User: How does a binder grip a helix whose small, mostly nonpolar side chains are bordered by charges? My target is a Nocardia protein containing a sigma 54 modulation/S30EA ribosomal C-terminal domain, and I have a 67-residue minibinder.

Target sequence: MTGPRPITRRKFRELRRGGLTAAVGVLDAMDYDAHLYIDGETGEDATVYRAGPIGVHLARQHRVDPPRTPNALPLTMNPDPAPVLTDSEAAERLCRDGLPFVFFTDPGDARGRLLYRRYDGDLTLVTPSASGRVAGSDGASGE

Starting binder: MSKEDKELDELLEEYVELLKKYAKYSALGKIYYYNPPHIIFPEDLEKLKKRLKELKKKIKALLEKLQ

Here is the predicted structure of the unmutated complex.
Amino acid sequence: MTGPRPITRRKFRELRRGGLTAAVGVLDAMDYDAHLYIDGETGEDATVYRAGPIGVHLARQHRVDPPRTPNALPLTMNPDPAPVLTDSEAAERLCRDGLPFVFFTDPGDARGRLLYRRYDGDLTLVTPSASGRVAGSDGASGE
Amino acid sequence: MSKEDKELDELLEEYVELLKKYAKYSALGKIYYYNPPHIIFPEDLEKLKKRLKELKKKIKALLEKLQ
Repeated sequence: MTGPRPITRRKFRELRRGGLTAAVGVLDAMDYDAHLYIDGETGEDATVYRAGPIGVHLARQHRVDPPRTPNALPLTMNPDPAPVLTDSEAAERLCRDGLPFVFFTDPGDARGRLLYRRYDGDLTLVTPSASGRVAGSDGASGE
Repeated sequence: MSKEDKELDELLEEYVELLKKYAKYSALGKIYYYNPPHIIFPEDLEKLKKRLKELKKKIKALLEKLQ
């Protein structure tokens, strides 16, 4: 009966698609703990985050191999694909394990979501919005 | 691609390039005299740090505008 802390804020963000370097730039410039974006190489949702005194970590929904483009800073790949979780399961995991954030795949739309604890202790969920047009992301065009 | 998106990409590219330089040069400690393309003096490191702070402010402002 006792559940995890509730998700009090839900943010819908049109994710920026780009390479690791740009994502690291946003992470650092905005002083984020974790930054949700669309991986320009694989097209999947991903999170870049800081762990430890140097370098950055990259977690993707599916692919775990290193990016092909040069890295701006030392990079560590999260070896695990994003777990498939409901929002409630992610919140339970975050609270139970004392995590600063959880990056996971939503079973309903198969998109990556980022759940994090605010400074005030409230949980905020970032969900990709239905994106507008993004150059080079239309899957209908073959060639 | 909006004008703001293009500007942001340019700022992020420069920001990360300078982060890389700052990390590299800070790790070297004292200035080296016999690596001609990249001799770095203490005042150059301070200019780099000042530029990074400036870019950070611009990137923050632009990201907030785009939200």

Model: It has to cover the nonpolar surface while giving nearby charges suitable partners. Here, two binder helices lie against the target stretch from Thr21 to Asp31 and reach target Arg16. All the structures and binding outcomes I describe are computed, not measured.

User: In the binder's first helix, Asp5 forms a salt bridge with target Arg16, while Tyr15 rests on target Asp28 and Ala29 and hydrogen-bonds to Asp28. What's the binding verdict on Asp5Trp with Tyr15His?

Model: Unfavorable: much weaker predicted binding, with no reliable placement on the target. Tryptophan cannot form the salt bridge, and histidine may be too short for the hydrogen bond, but their effects can't be separated.

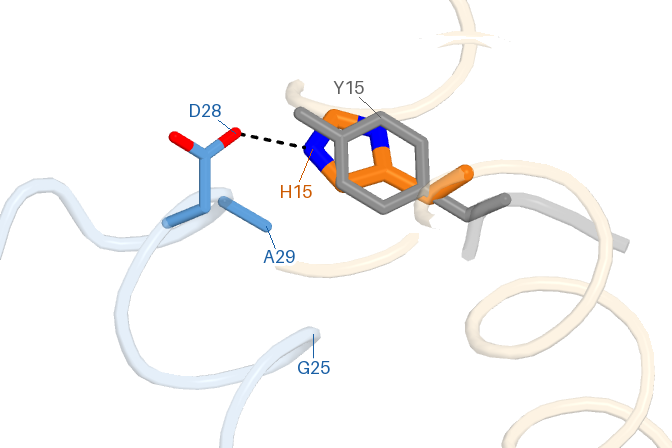
Tyr15His near target Gly25, Asp28 and Ala29, with the old side chain gray, the new one orange and target residues blue. Each close-up shows one of several predicted models, with close polar atoms joined by dashes; some don't hold up in repeat predictions, and the text doesn't count them.

User: Binder Leu19 touches target Asp28, and the terminal Gln67 has no steady partner. Does Leu19Tyr with Gln67Glu hurt or help?

Model: It hurts badly in the prediction, leaving the binding arrangement uncertain. The ring may crowd the interface, or the added negative charge may be unwelcome.

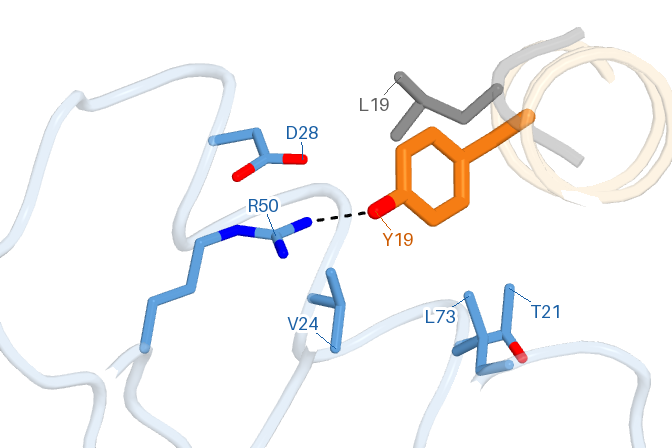
Leu19Tyr with target Thr21, Val24, Asp28, Arg50 and Leu73.

User: At those same positions, does Leu19Ile with Gln67Met push affinity up or down?

Model: Neither direction, it seems from the model. Ile19 still meets target Asp28, and Met67 reaches target Arg13 without evident benefit. A similarly sized aliphatic residue appears acceptable at binder position 19. The starting design remains the current lead.

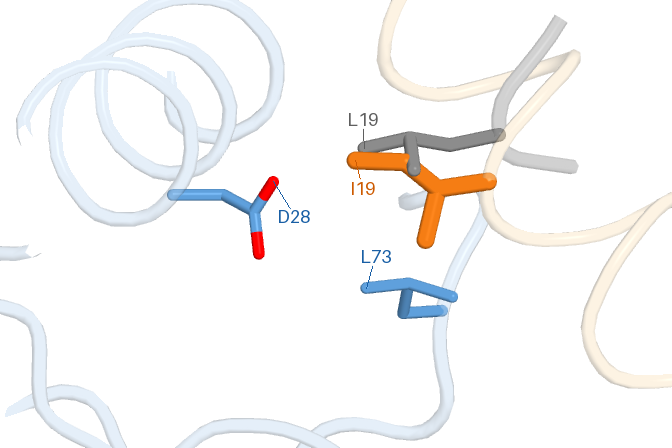
Leu19Ile beside target Asp28 and Leu73.

User: Leu63, in the binder's second helix, sits against target Val26 and Met30. What's the verdict on Leu63Asp with Gln67Asp?

Model: Unfavorable: far weaker predicted binding, and no well-defined complex. A likely cost is forcing a carboxylate to shed water against nonpolar side chains, though the terminal substitution may contribute.

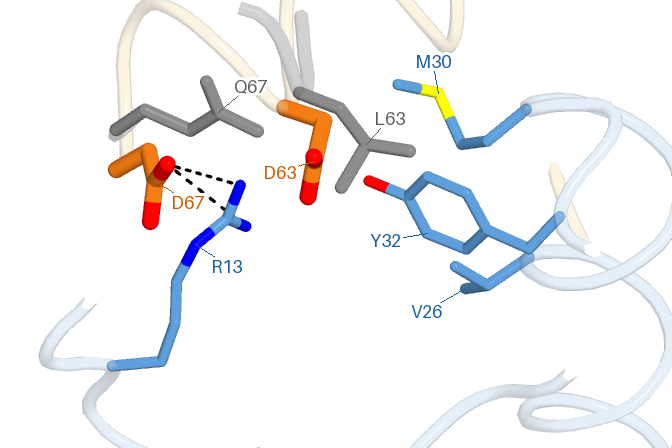
Leu63Asp and Gln67Asp with target Arg13, Val26, Met30 and Tyr32.

User: Binder Leu12 covers target Gly25 and Val26, and binder Ile59 meets target Ala29. Say whether Leu12Ile with Ile59Trp hurts or helps.

Model: It is predicted to hurt greatly, and the binder finds no dependable position. Glycine and alanine let helices approach closely, so there may be little room for tryptophan's bulk or for isoleucine's branch near the backbone.

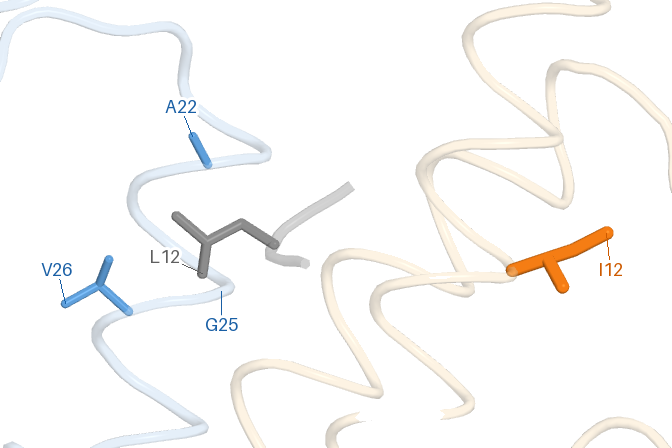
Leu12Ile, laid onto the earlier design's pose, with target Ala22, Gly25 and Val26.

User: Binder Leu8 leans on target Arg16, and Tyr15 has its hydrogen bond to target Asp28. Which way does affinity go with Leu8Tyr and Tyr15Phe?

Model: Sharply down, by prediction, with the complex too uncertain to read contacts from. Phenylalanine lacks the hydrogen-bonding hydroxyl, and a ring at binder position 8 could add a packing problem.

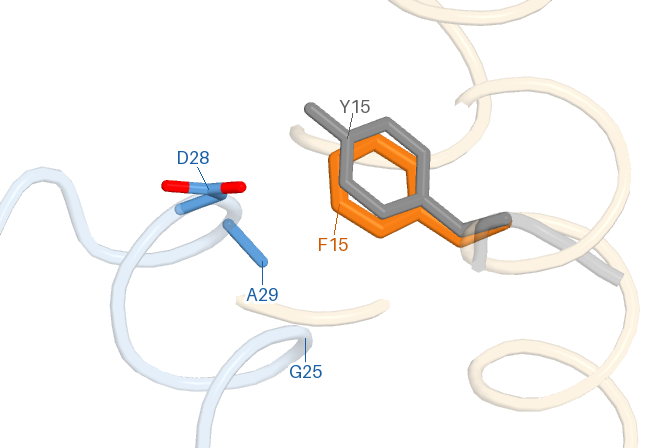
Tyr15Phe beside target Gly25, Asp28 and Ala29.

User: Binder Leu12 and Leu63 both touch target Val26. What's the verdict on Leu12Glu with Leu63Tyr?

Model: Unfavorable: weaker predicted binding. Glu12 lies against target Ala22 and Gly25 and pairs with target Arg16, which loses its salt bridge to binder Asp5. Tyr63 touches target Val26, Met30 and His35. Binder Val16 and Glu64 also gain contact with target Val24 and Met30, respectively. These additions may fail to repay putting a charge on a nonpolar patch and merely trading one salt bridge for another.

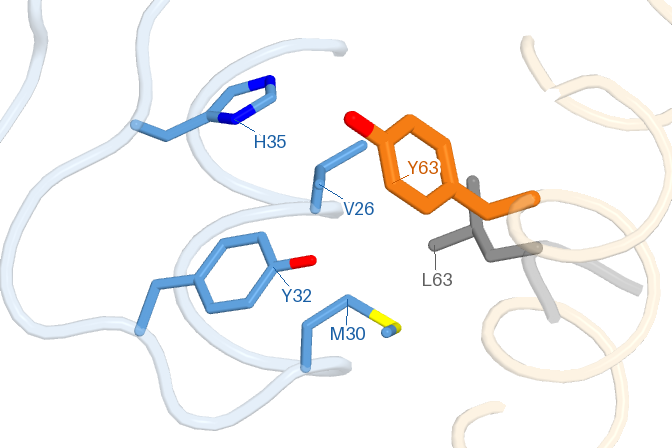
Leu63Tyr with target Val26, Met30, Tyr32 and His35.

User: Binder Asp5 pairs with target Arg16, and binder Val16 contacts target Thr21 and Ala72. Does Asp5Glu with Val16Ala help or hurt?

Model: It hurts severely in the model, which yields no trustworthy docking. Alanine probably leaves a gap where valine sits, and the longer acid may misalign the salt bridge.

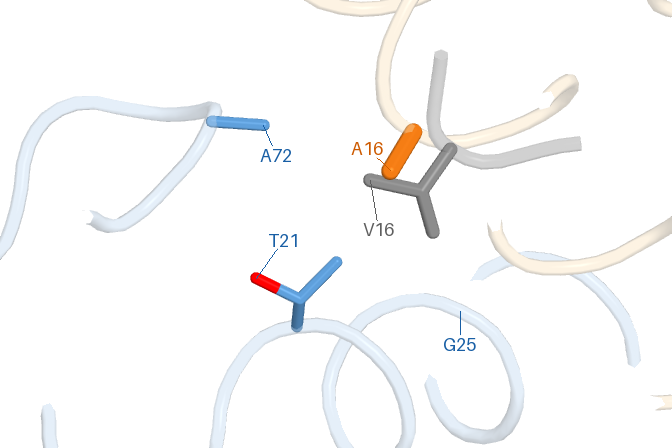
Val16Ala near target Thr21, Gly25 and Ala72.

User: Binder Lys56 touches target Ala29, as Tyr15 does, and forms a salt bridge with target Asp31. Does Tyr15Phe with Lys56His move affinity up or down?

Model: Far down, as computed, with no clear binding mode. Giving up the partners of both target Asp28 and Asp31 is a plausible cause.

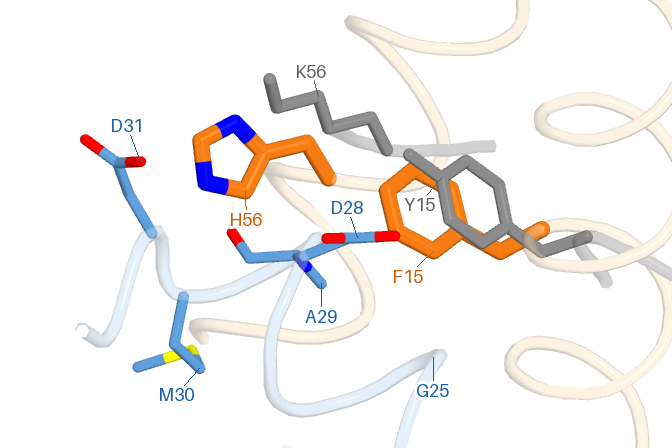
Tyr15Phe and Lys56His with target Gly25, Asp28, Ala29, Met30 and Asp31.

User: Ala23, in the binder's first helix, has no consistent contact, while Leu63 covers target Val26 and Met30. What's the verdict on Ala23Ile with Leu63Ile?

Model: Favorable: stronger predicted binding. Ile23 reaches target Ile54, Ile63 keeps leucine's partners, and binder Asp5 gains a salt bridge to target Arg133. Wider nonpolar coverage may explain the gain, although neither substitution is tested alone. Both carry forward into the current lead.

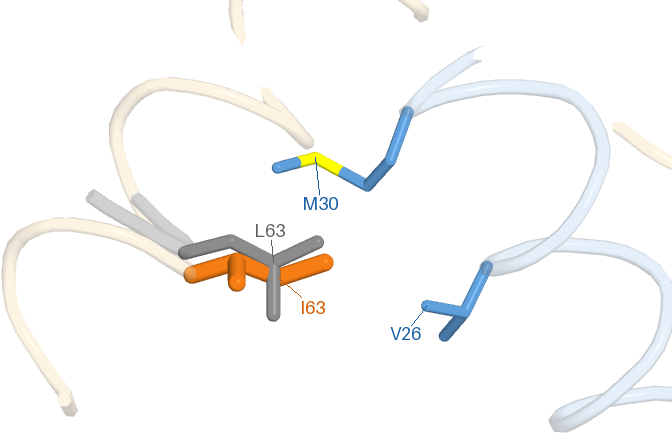
Leu63Ile against target Val26 and Met30.

User: Binder Asp5 now pairs with target Arg16 and Arg133, and binder Lys60 touches target Met30 and pairs with Asp31. Does Asp5Glu with Lys60Arg hurt or help?

Model: Neither, according to the prediction. Glu5 only grazes target Arg16, while Arg60 keeps lysine's contacts and adds a hydrogen bond to the backbone of target Ala29. A loss and a gain may cancel. Neither substitution is kept.

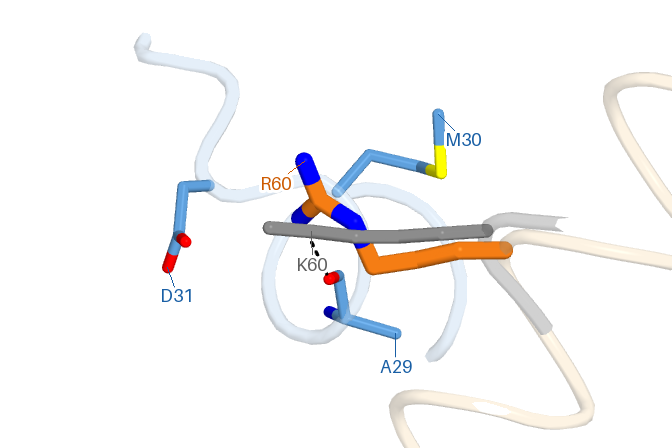
Lys60Arg with target Ala29, Met30 and Asp31.

User: In the binder's first helix, Glu17 has no regular partner and Lys20 rests on target Ala72. I'd welcome your opinion on whether Glu17Pro with Lys20Ala pushes affinity up or down.

Model: Up, in the prediction, and this variant becomes the current lead. Pro17 makes no steady contact, Ala20 still meets target Ala72, and distant binder Gln67 gains a hydrogen bond to target Tyr32. The local contacts don't explain the gain, especially as proline usually strains a helix. A small shift in how the binder sits is possible.

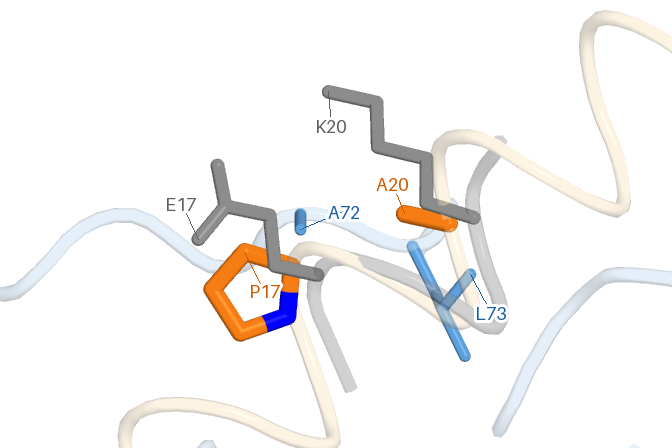
Lys20Ala and Glu17Pro near target Ala72 and Leu73.

User: Binder Tyr15 still hydrogen-bonds to target Asp28 and lies over it and Ala29. What's the verdict on Tyr15Phe alone?

Model: Unfavorable: weaker modelled binding. The ring covers target Gly25, Asp28 and Ala29, but the hydrogen bond is gone. Since only the hydroxyl is removed, this is good evidence that its bond to the carboxylate contributes something ring packing cannot replace.

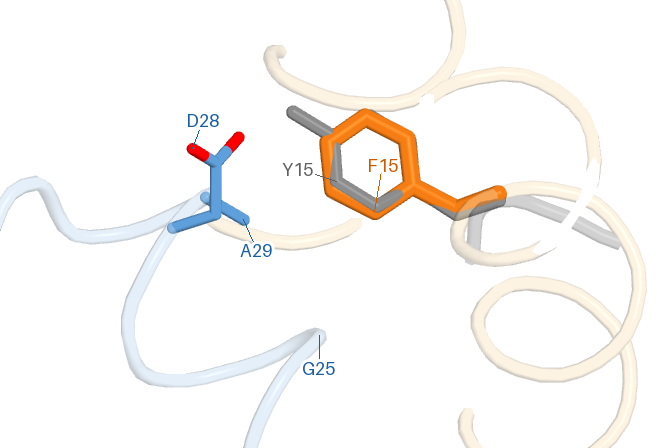
Tyr15Phe with target Gly25, Asp28 and Ala29.

User: Glu13, also in the binder's first helix, makes no lasting target contact. Say whether Glu13His hurts or helps.

Model: It helps predicted binding and joins the current lead. His13 settles against target Thr21. The ring probably extends the edge of the interface, though removing a negative charge could also matter.

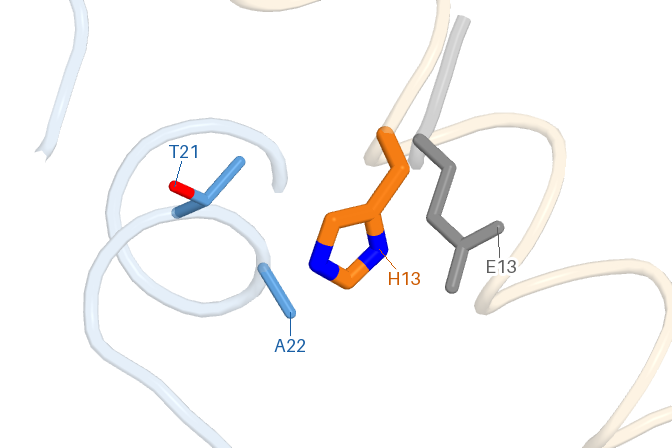
Glu13His beside target Thr21 and Ala22.

User: Pro37 lies in a binder strand, with no steady target contact. Does Pro37Gly raise or lower affinity?

Model: Neither, as far as the model shows. Glycine makes no contact either, so this position seems too remote to matter much. Proline stays.

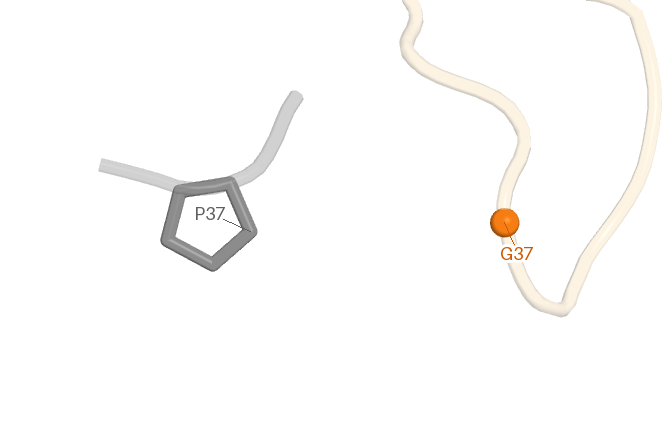
Pro37Gly, with the old binder laid onto the new pose and no target residue close enough to draw.

User: In the current lead, Leu12 covers target Ala22, Gly25 and Val26, and Lys60 touches target Met30. What's the verdict on Leu12Phe with Lys60Glu?

Model: Unfavorable: much weaker predicted binding. Both new residues keep those neighbors, but Glu60 brings its negative charge close to target Asp31. Binder Asp5 loses target Arg133 and binder Leu8 loses target Arg16, although binder Lys56 gains a hydrogen bond to the backbone of target Ala29. Charge repulsion, a ring that wedges the helices apart, or both could be responsible.

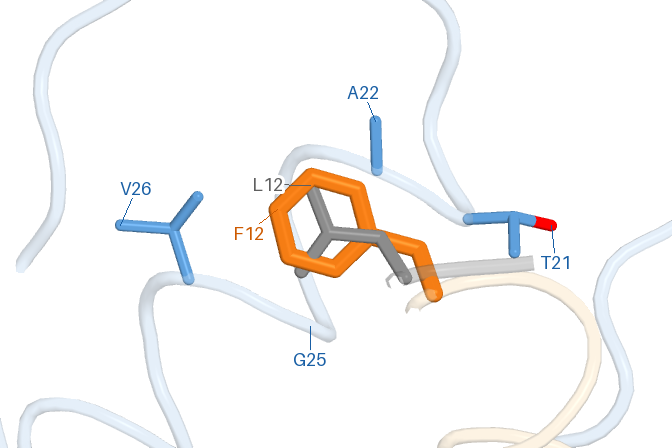
Leu12Phe with target Thr21, Ala22, Gly25 and Val26.

User: Binder Leu66 just brushes target Arg16 and Arg133, while Tyr15 bonds to target Asp28. Does Tyr15Trp with Leu66Gln help or hurt?

Model: It hurts a great deal, by prediction. Trp15 covers target Gly25, Asp28 and Ala29 without the hydrogen bond, while Gln66 forms one to target Arg16. Losing tyrosine's hydroxyl probably costs again, and the larger ring or the loss of leucine may add to that.

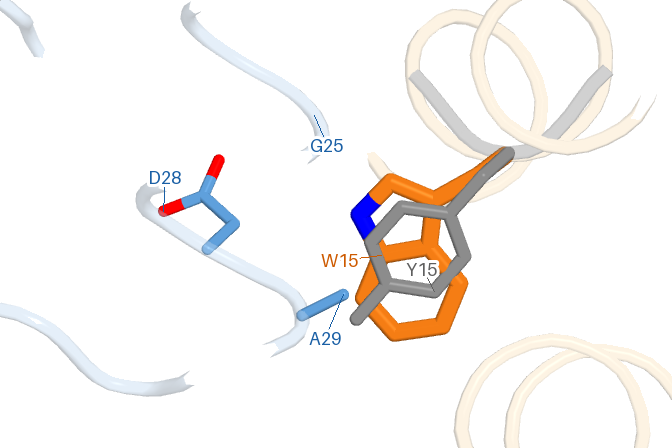
Tyr15Trp against target Gly25, Asp28 and Ala29.

User: In the binder's second helix, Lys53 has no stable partner and Lys60 rests on target Met30. Does Lys53Asp with Lys60Arg push affinity up or down?

Model: Neither direction is expected. Asp53 stays unengaged, while Arg60 keeps target Met30, pairs with Asp31 and hydrogen-bonds to the Ala29 backbone. The contacts don't explain why this brings no gain. The current lead is unchanged.

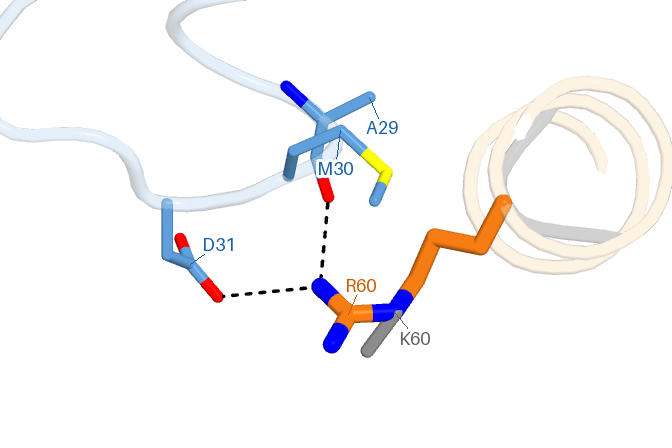
Lys60Arg beside target Ala29, Met30 and Asp31.

User: Which design comes out best overall?

Model: The one carrying Glu13His, Glu17Pro, Lys20Ala, Ala23Ile and Leu63Ile. Its predicted binding is far better than the starting design's, and its interface is modelled with confidence.

Final binder: MSKEDKELDELLHEYVPLLAKYIKYSALGKIYYYNPPHIIFPEDLEKLKKRLKELKKKIKALIEKLQ

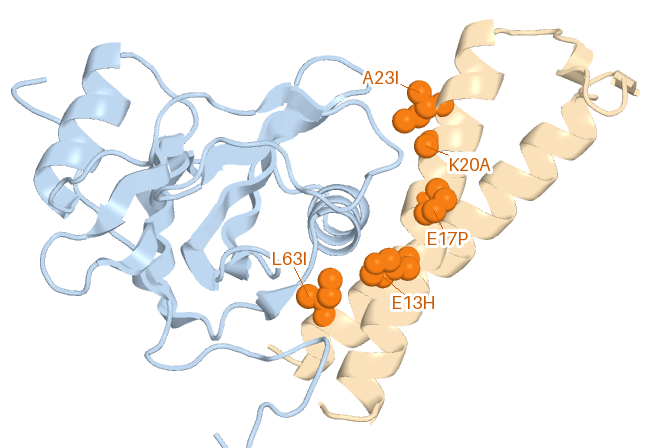
The whole final complex, with the target pale blue, the binder pale orange and side chains that differ from the start as orange spheres.

User: So what does this target want from a binder?

Model: The predictions favor medium-sized aliphatic side chains along the target helix: binder Leu12 over target Ala22, Gly25 and Val26, Val16 against target Thr21 and Val24, Ile59 on target Ala29, and Ile63 on target Val26 and Met30. Leucine or isoleucine serves at binder position 19. The improved designs also widen the interface, with His13 on target Thr21 and Ile23 on target Ile54.

Around that core, they favor matched polar partners. The clearest is binder Tyr15, whose hydroxyl bonds to target Asp28. Binder Asp5 pairs with target Arg16 and Arg133, Lys56 pairs with target Asp31, and either lysine or arginine suits binder position 60.

They disfavor replacing Tyr15. Variants also fare poorly with acids at binder positions 12, 60 or 63, alanine at 16, or aromatic rings in place of the aliphatic interface residues, though those warnings come from paired substitutions and are less certain for any single position.